Side-chain replacements in a minibinder for a RING-type domain-containing protein

The site on this RING-type domain-containing protein from Percomorphaceae mixes aromatic and aliphatic side chains with polar groups and exposed backbone. A binder must cover the nonpolar surface without stranding polar groups that would otherwise bond to water. All structures and binding effects described here are computed predictions, not measurements.

Target sequence: MDWFHCNQCFKKSGSKFAVSSCGHISCEACVKSKQCSTCGVACSYLPITDQMKPQEKVFFMDPGKLIQARMENIAQVCPICASCLTSWRRFHRSLREQLSELRRENGELKKQLSELRRENGEMKKQLLELQRETAELKKPLSQRRASVKKNLSFPHVEFLNTLHFFLLCATGFSRTIPNYWVSISLHL

Starting binder sequence: PRISKASLIRAGYGQIRSRGDRGEAFQHAVVAASIALDQSDDPDEAEEIRRFLREVAREYRAS

This is the structural model for those sequences.
């Protein structure tokens, strides 16, 4: 049900909803026994499902469709109402087309975000492997030069601050990922 | 306690009202109340629905 949400947590989908006797809608996670999750008064709940009585289900129909259906009944009796209904239908169709386009764009952006997350995960794995290999190569070198202890907390520049967070953030903007590097360079 | 038709239309009104369009919410409340009155055989229920409509109309005019 896309047009309403839980009054407590504002969730719009992926849950079962119920309407309270005090006039609030709650999701399955927010529903409380005999008490409204939104205003706290004693109440009862009615599940909003396809099993609702037809007389109750109509109040959870899409608001635009509800208005249109009522106007159509009136238009059968009055020609002026038929003209108003035609104008309203055109406006409503335009809004539906805009919504459909936004949903398509949102779906595309979600796909791009998922792909970027997957690529970032792969780059993190590659970075960790290279860091492990680098550490192994430095171990023999470090052993051969173990005497120069303190000259370098060598790892803190290259290893800790860069490895876990900073390089992933910074190079994710510009460098180690070829596709991202080209894209970011074009913007600079 | 039984879920009244007035509670059902109040829930819908509140949902649309939260989107900020006072005119759309009022229009929906009028249509929903009209349907609820057509369904109702109970004078007390009908008066509850009318009371809700008066409440919404008063709120709308107060803007």
């Amino acid at each position: 049900m896309d047009w309403f949400h839980c009054n407590q947590c504002f969730k719009k989908s992926g849950s079962k909803f119920a309407v309270s006797s005090c006039g609030h809608i709650s999701c399955e996670a927010c529903v409380k026994s005999k008490q409204c999750s939104t205003c706290g008064v004693a109440c009862s709940y009615l599940p909003i499902t396809d099993q609702m009585k037809p007389q109750e289900k109509v109040f959870f129909m899409d608001p635009g469709k509800l208005i249109q259906a009522r106007m159509e009944n009136i238009a059968q009796v009055c020609p002026i109402c038929a003209s108003c209904l035609t104008s309203w239908r055109r406006f409503h169709r335009s809004l539906r087309e805009q919504l459909s386009e936004l949903r398509r764009e949102n779906g595309e952006l979600k796909k791009q975000l998922s792909e970027l997350r997957r690529e970032n995960g792969e780059m993190k794995k590659q970075l960790l492997e290279l860091q492990r290999e680098t550490a192994e190569l430095k171990k023999p070198l470090s052993q051969r030069r173990a005497s120069v202890k303190k000259n370098l907390s060598f790892p803190h520049v290259e290893f800790l601050n860069t490895l876990h967070f900073f390089l992933l953030c910074a190079t994710g903007f510009s460098r180690t990922i070829p596709n991202y590097w080209v894209s970011i360079s074009l913007h600079l | 306690p039984r879920i009244s038709k007035a509670s059902l239309i109040r829930a819908g009104y509140g949902q649309i009202r939260s989107r900020g369009d006072r005119g759309e919410a009022f229009q929906h409340a009028v249509v929903a109340a009209s349907i609820a009155l057509d369904q109702s055989d109970d004078p007390d229920e009908a008066e509850e629905i009318r009371r809700f409509l008066r409440e919404v109309a008063r709120e709308y005019r107060a803007s």

The 63-residue binder meets the site with an N-terminal loop and two helices. Each trial modifies the working design, the best so far, and is compared with it.

The first trial makes the replacement L8N in the binder's first helix. The variant is predicted to bind more weakly than the working design. L8 lies among target V19, E56, F59 and F60, whereas the asparagine variant has no reliable pose. A polar amide is probably costly to bury in this largely nonpolar cluster. L8 stays.

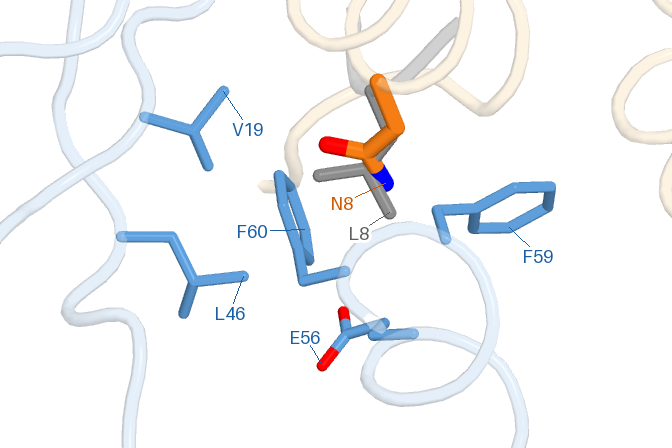
L8N beside target V19, L46, E56, F59 and F60, with the old side chain gray, the new one orange and target residues blue. These views use one predicted model apiece and draw its polar contacts as dashes; the text follows the consensus of the predictions, so the two can differ.

The next trial, I9F, impairs predicted binding. I9, also in the first helix, rests against target F59. Phenylalanine might seem a natural partner for that ring, but the variant cannot be placed with confidence. Its bulk may be the difficulty, and isoleucine is retained.

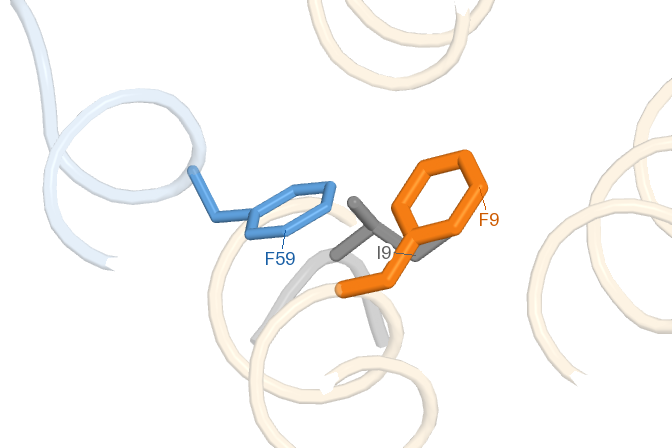
I9F beside target F59.

With H28E and I35Y together in the second helix, predicted engagement with the target fades sharply. H28 had contacted target P63, and I35 had nestled among V58, F59, L66 and R70. No dependable pose remains. A charge beside nonpolar surface and a large ring in a snug space are both plausible causes, which this trial cannot separate. Neither is kept.

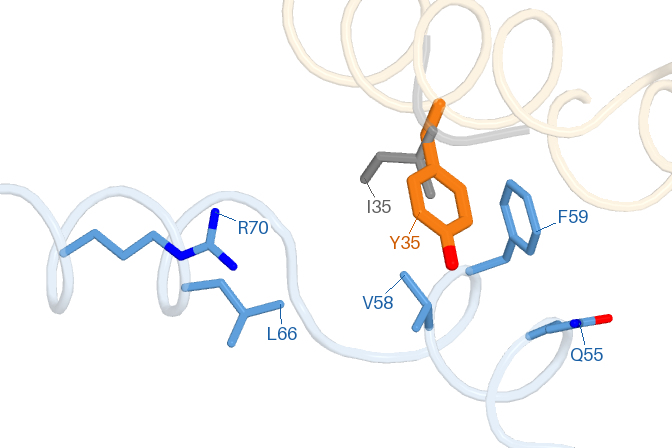
I35Y with target Q55, V58, F59, L66 and R70.

After I3L and I9A, computed affinity is about the same. In the binder's loop, L3 keeps target S21 and L46 but trades Y45 for V19 and S20, while binder L8 loses V19. A9 still reaches target F59, suggesting that position 9 needs little bulk. The working design is unchanged.

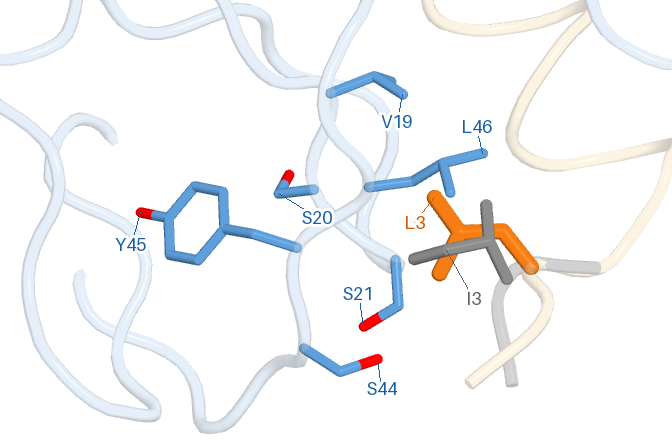
I3L with target V19, S20, S21, S44, Y45 and L46.

With A11N and S34W, the binder appears in the model to bind about as tightly. A11, in the first helix, had touched target G23 and I25; N11 hydrogen-bonds to N7 and the G23 backbone and contacts H24. In the second helix, W34 only grazes target R70, to which serine had hydrogen-bonded. The pose shifts, and binder S4 replaces S7 in bonding to the target S21 backbone. Gains and losses may cancel, and the pair is dropped.

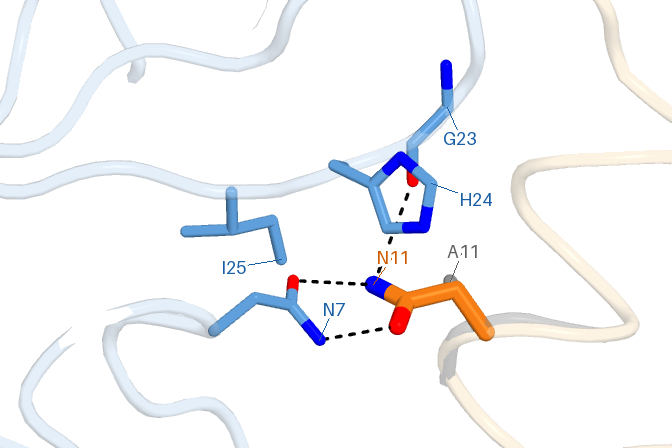
A11N with target N7, G23, H24 and I25, the old binder superimposed on the new pose.

The H28I variant and the working design are predicted to bind about equally. Isoleucine preserves histidine's contact with target P63 and adds I67. Extra nonpolar contact alone seems insufficient at this position, and H28 remains.

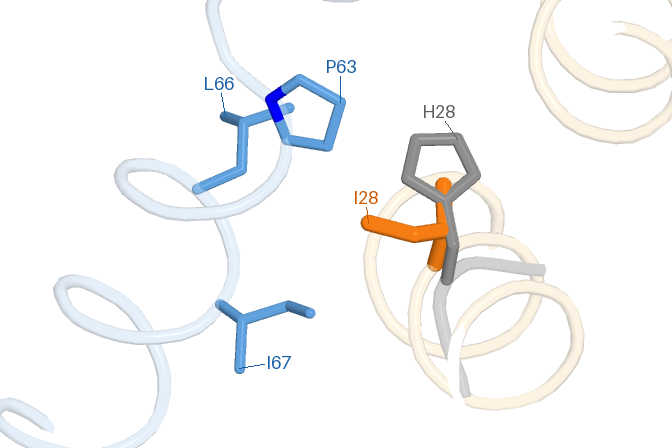
H28I with target P63, L66 and I67.

S7H and Q15L, both in the first helix, leave computed binding essentially unmoved. H7 reproduces serine's hydrogen bond to the target S21 backbone. L15 still lies against target W3, F4, H5 and I25 but cannot make glutamine's hydrogen bonds to H5 and N7. Those bonds may be dispensable, or offset by new contacts such as binder F26 with target C81 and C84. Neither replacement is adopted.

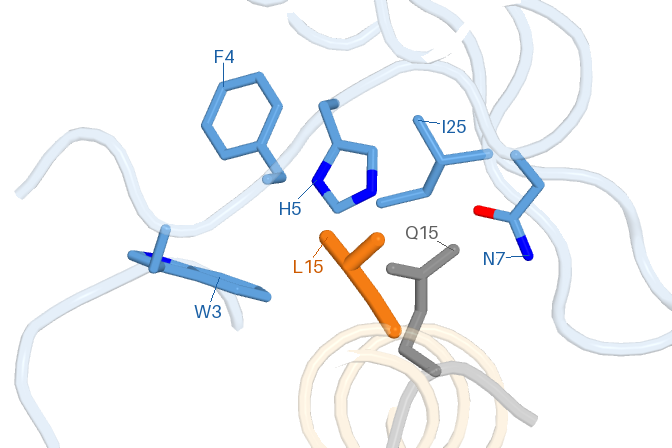
Q15L with target W3, F4, H5, N7 and I25.

With I16L and Q39L, modelled engagement likely holds steady. L16, in the first helix, covers target W3 and P63 as its isomer did. L39, in the second, still touches target Q55 but loses F59 and the hydrogen bond to the Q55 backbone. That bond appears inessential in this combination, which is not carried forward.

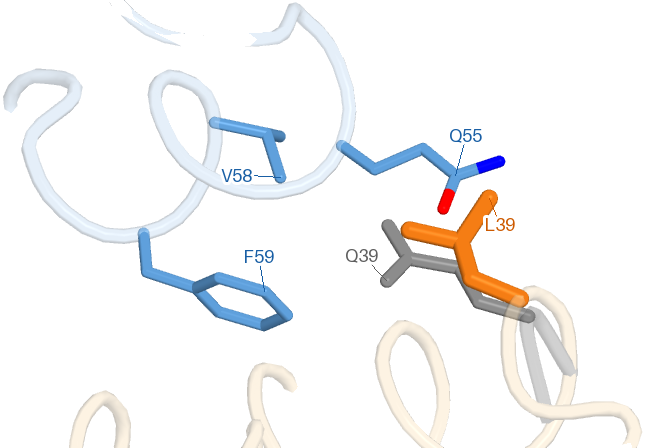
Q39L with target Q55, V58 and F59.

After I16A, predicted affinity is lower. The variant lacks a trustworthy pose, and a methyl group is probably too short to span target W3 and P63. Since leucine was tolerated, position 16 seems to need nonpolar bulk more than a particular branching. I16 stays.

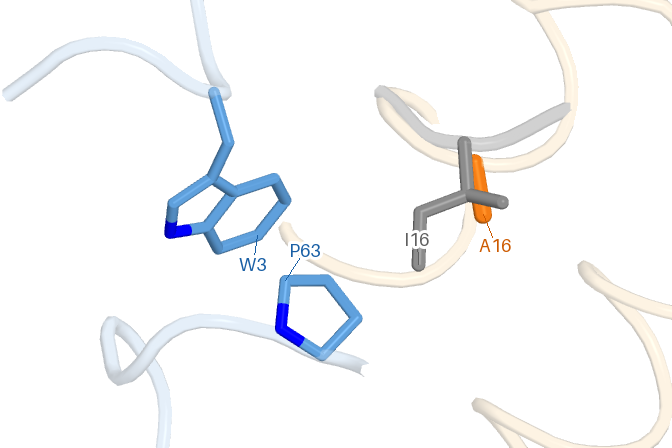
I16A with target W3 and P63, the variant superimposed on the earlier design's pose.

With D38Y, the modelled binder appears to hold the target just as tightly. D38, in the second helix, forms a salt bridge with target R70, while tyrosine finds no lasting contact. The bridge may contribute little because water competes for both charges. The working design keeps D38.

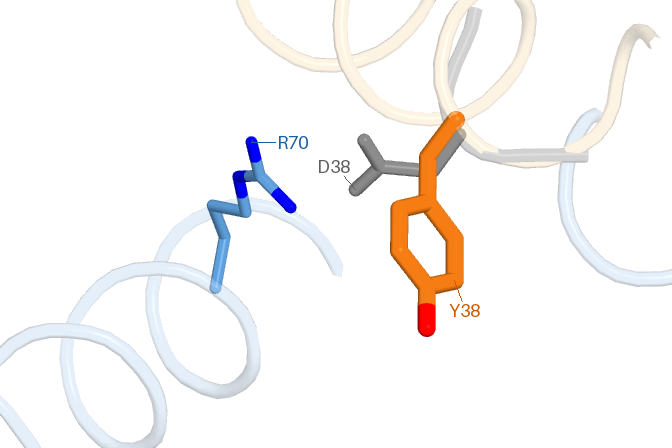
D38Y beside target R70.

The H28Y variant is predicted to bind more tightly than the working design. Where histidine met target P63, tyrosine contacts L66 and hydrogen-bonds to the F59 backbone, although binder Q39 loses F59. The longer aromatic side chain probably helps by combining packing with a hydroxyl that reaches the backbone, which isoleucine could not offer. H28Y enters the working design.

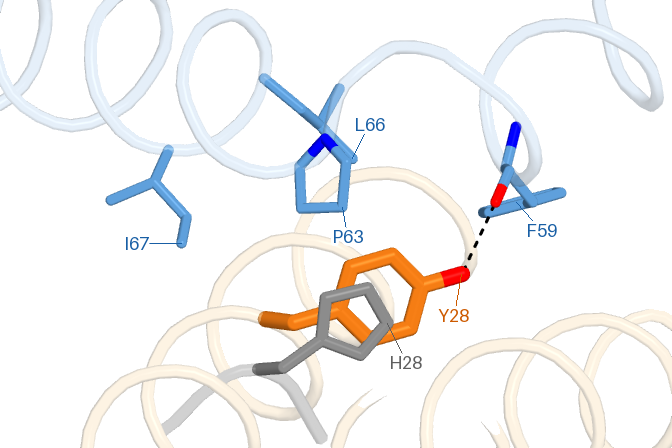
H28Y with target F59, P63, L66 and I67.

I3V and A33L together improve computed binding. The smaller V3 gives up target S20 but keeps S21, Y45 and L46. Elsewhere, binder P1 gains a backbone hydrogen bond to target S44, K5 reaches F59 and A11 reaches H24, while Q15 loses W3. Position 33, in the second helix, has no persistent target contact before or after. Valine may seat the loop better, or leucine may stabilize the binder's fold; the credit cannot be divided. Both are carried forward.

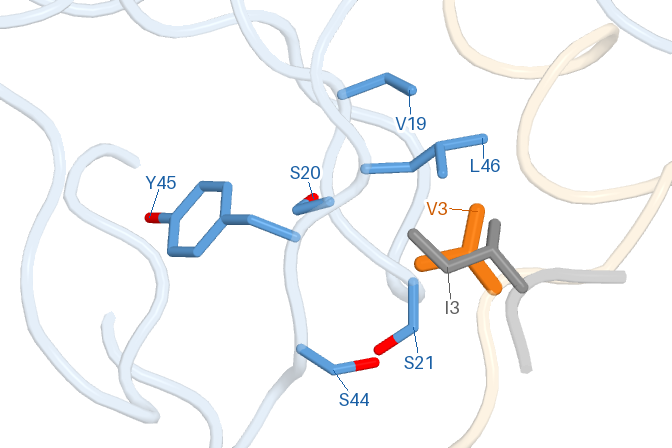
I3V with target V19, S20, S21, S44, Y45 and L46.

When I9F is applied to this working design, predicted engagement fades. F9 contacts target F59 as isoleucine did, but binder R10 loses target G23, Y28 loses L66 and I35 loses F59. The ring seems to disturb packing along both helices, consistent with the earlier loss and the tolerance of alanine. I9 is retained.

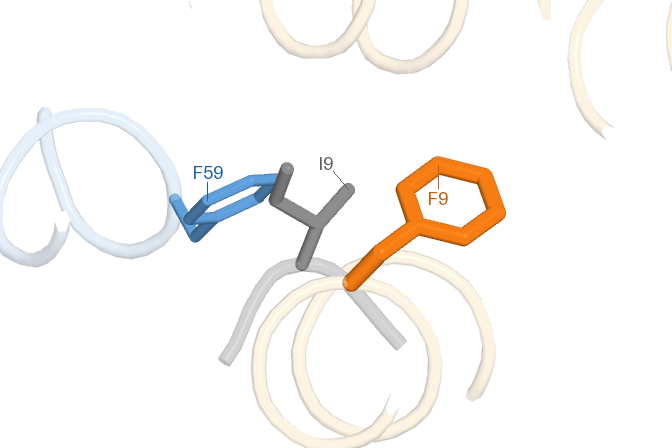
I9F next to target F59.

After E24F, computed affinity is higher. In the second helix, glutamate had only brushed target P63, G64 and I67, whereas phenylalanine packs against them. An uncharged ring plausibly suits this nonpolar helical surface better than a carboxylate does. Binder Q15 loses target I25, and binder R19 gains a hydrogen bond to target H5 while nearing the like-charged K12. E24F joins the working design.

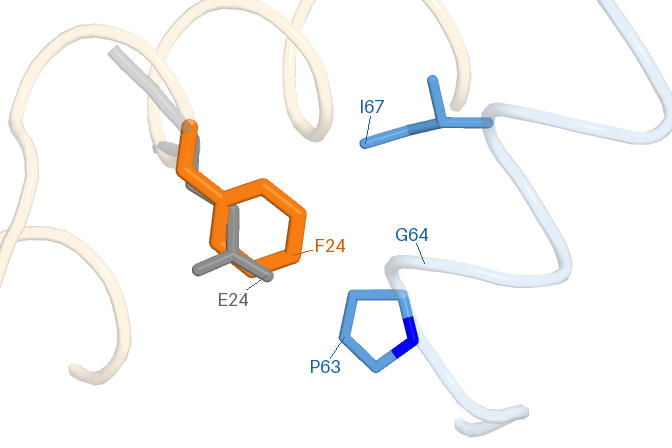
E24F with target P63, G64 and I67.

With R10Y and Q39E, the binder is predicted to bind far less tightly. Y10, in the first helix, touches target G23 as arginine did, but E39 loses Q55 entirely. The pose shifts, and binder Q15 loses its packing on target H5 and R19 its hydrogen bond there. Because Q39L was tolerated, the missing Q55 hydrogen bond is an unlikely sole cause. The more negative charge or the new ring may matter, but neither replacement is isolated. Both are discarded.

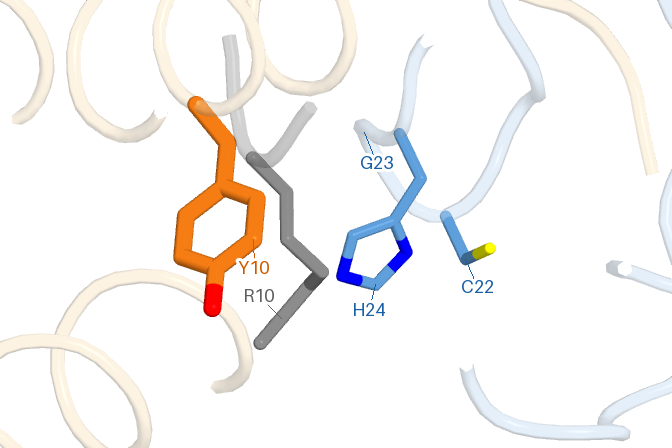
R10Y with target C22, G23 and H24.

The best design overall carries I3V, E24F, H28Y and A33L. It has a confidently modelled interface and is predicted to bind far better than the starting binder.

Final binder sequence: PRVSKASLIRAGYGQIRSRGDRGFAFQYAVVALSIALDQSDDPDEAEEIRRFLREVAREYRAS

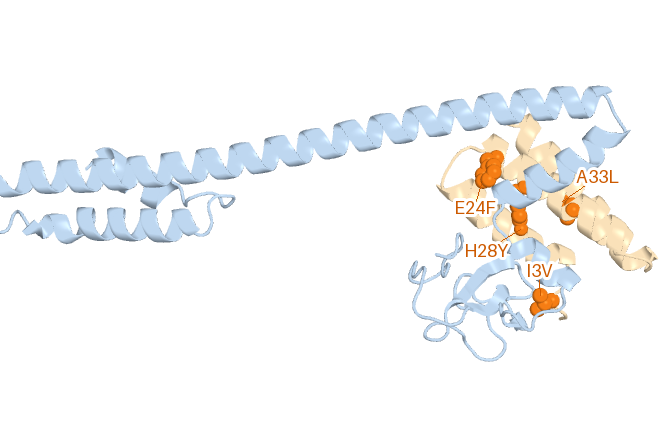
The final complex, with the target pale blue, the binder pale orange and side chains that differ from the start as orange spheres.

For this target, the predictions favor nonpolar coverage of F59 and the nearby helical surface from P63 to I67. Binder position 8 suits leucine, position 16 a sizeable aliphatic side chain, and position 9 one smaller than phenylalanine. Position 24 favors phenylalanine over glutamate, and position 28 a tyrosine that can both pack and bond to the target backbone. V31 and I35 complete the modelled packing around target L66, and V3 with L33 is favored as a pair. The polar contacts of binder Q15, S34, D38 and Q39 appear more negotiable, although only D38 was tested alone. The predictions argue against asparagine at 8, phenylalanine at 9, alanine at 16, and the combinations H28E with I35Y and R10Y with Q39E.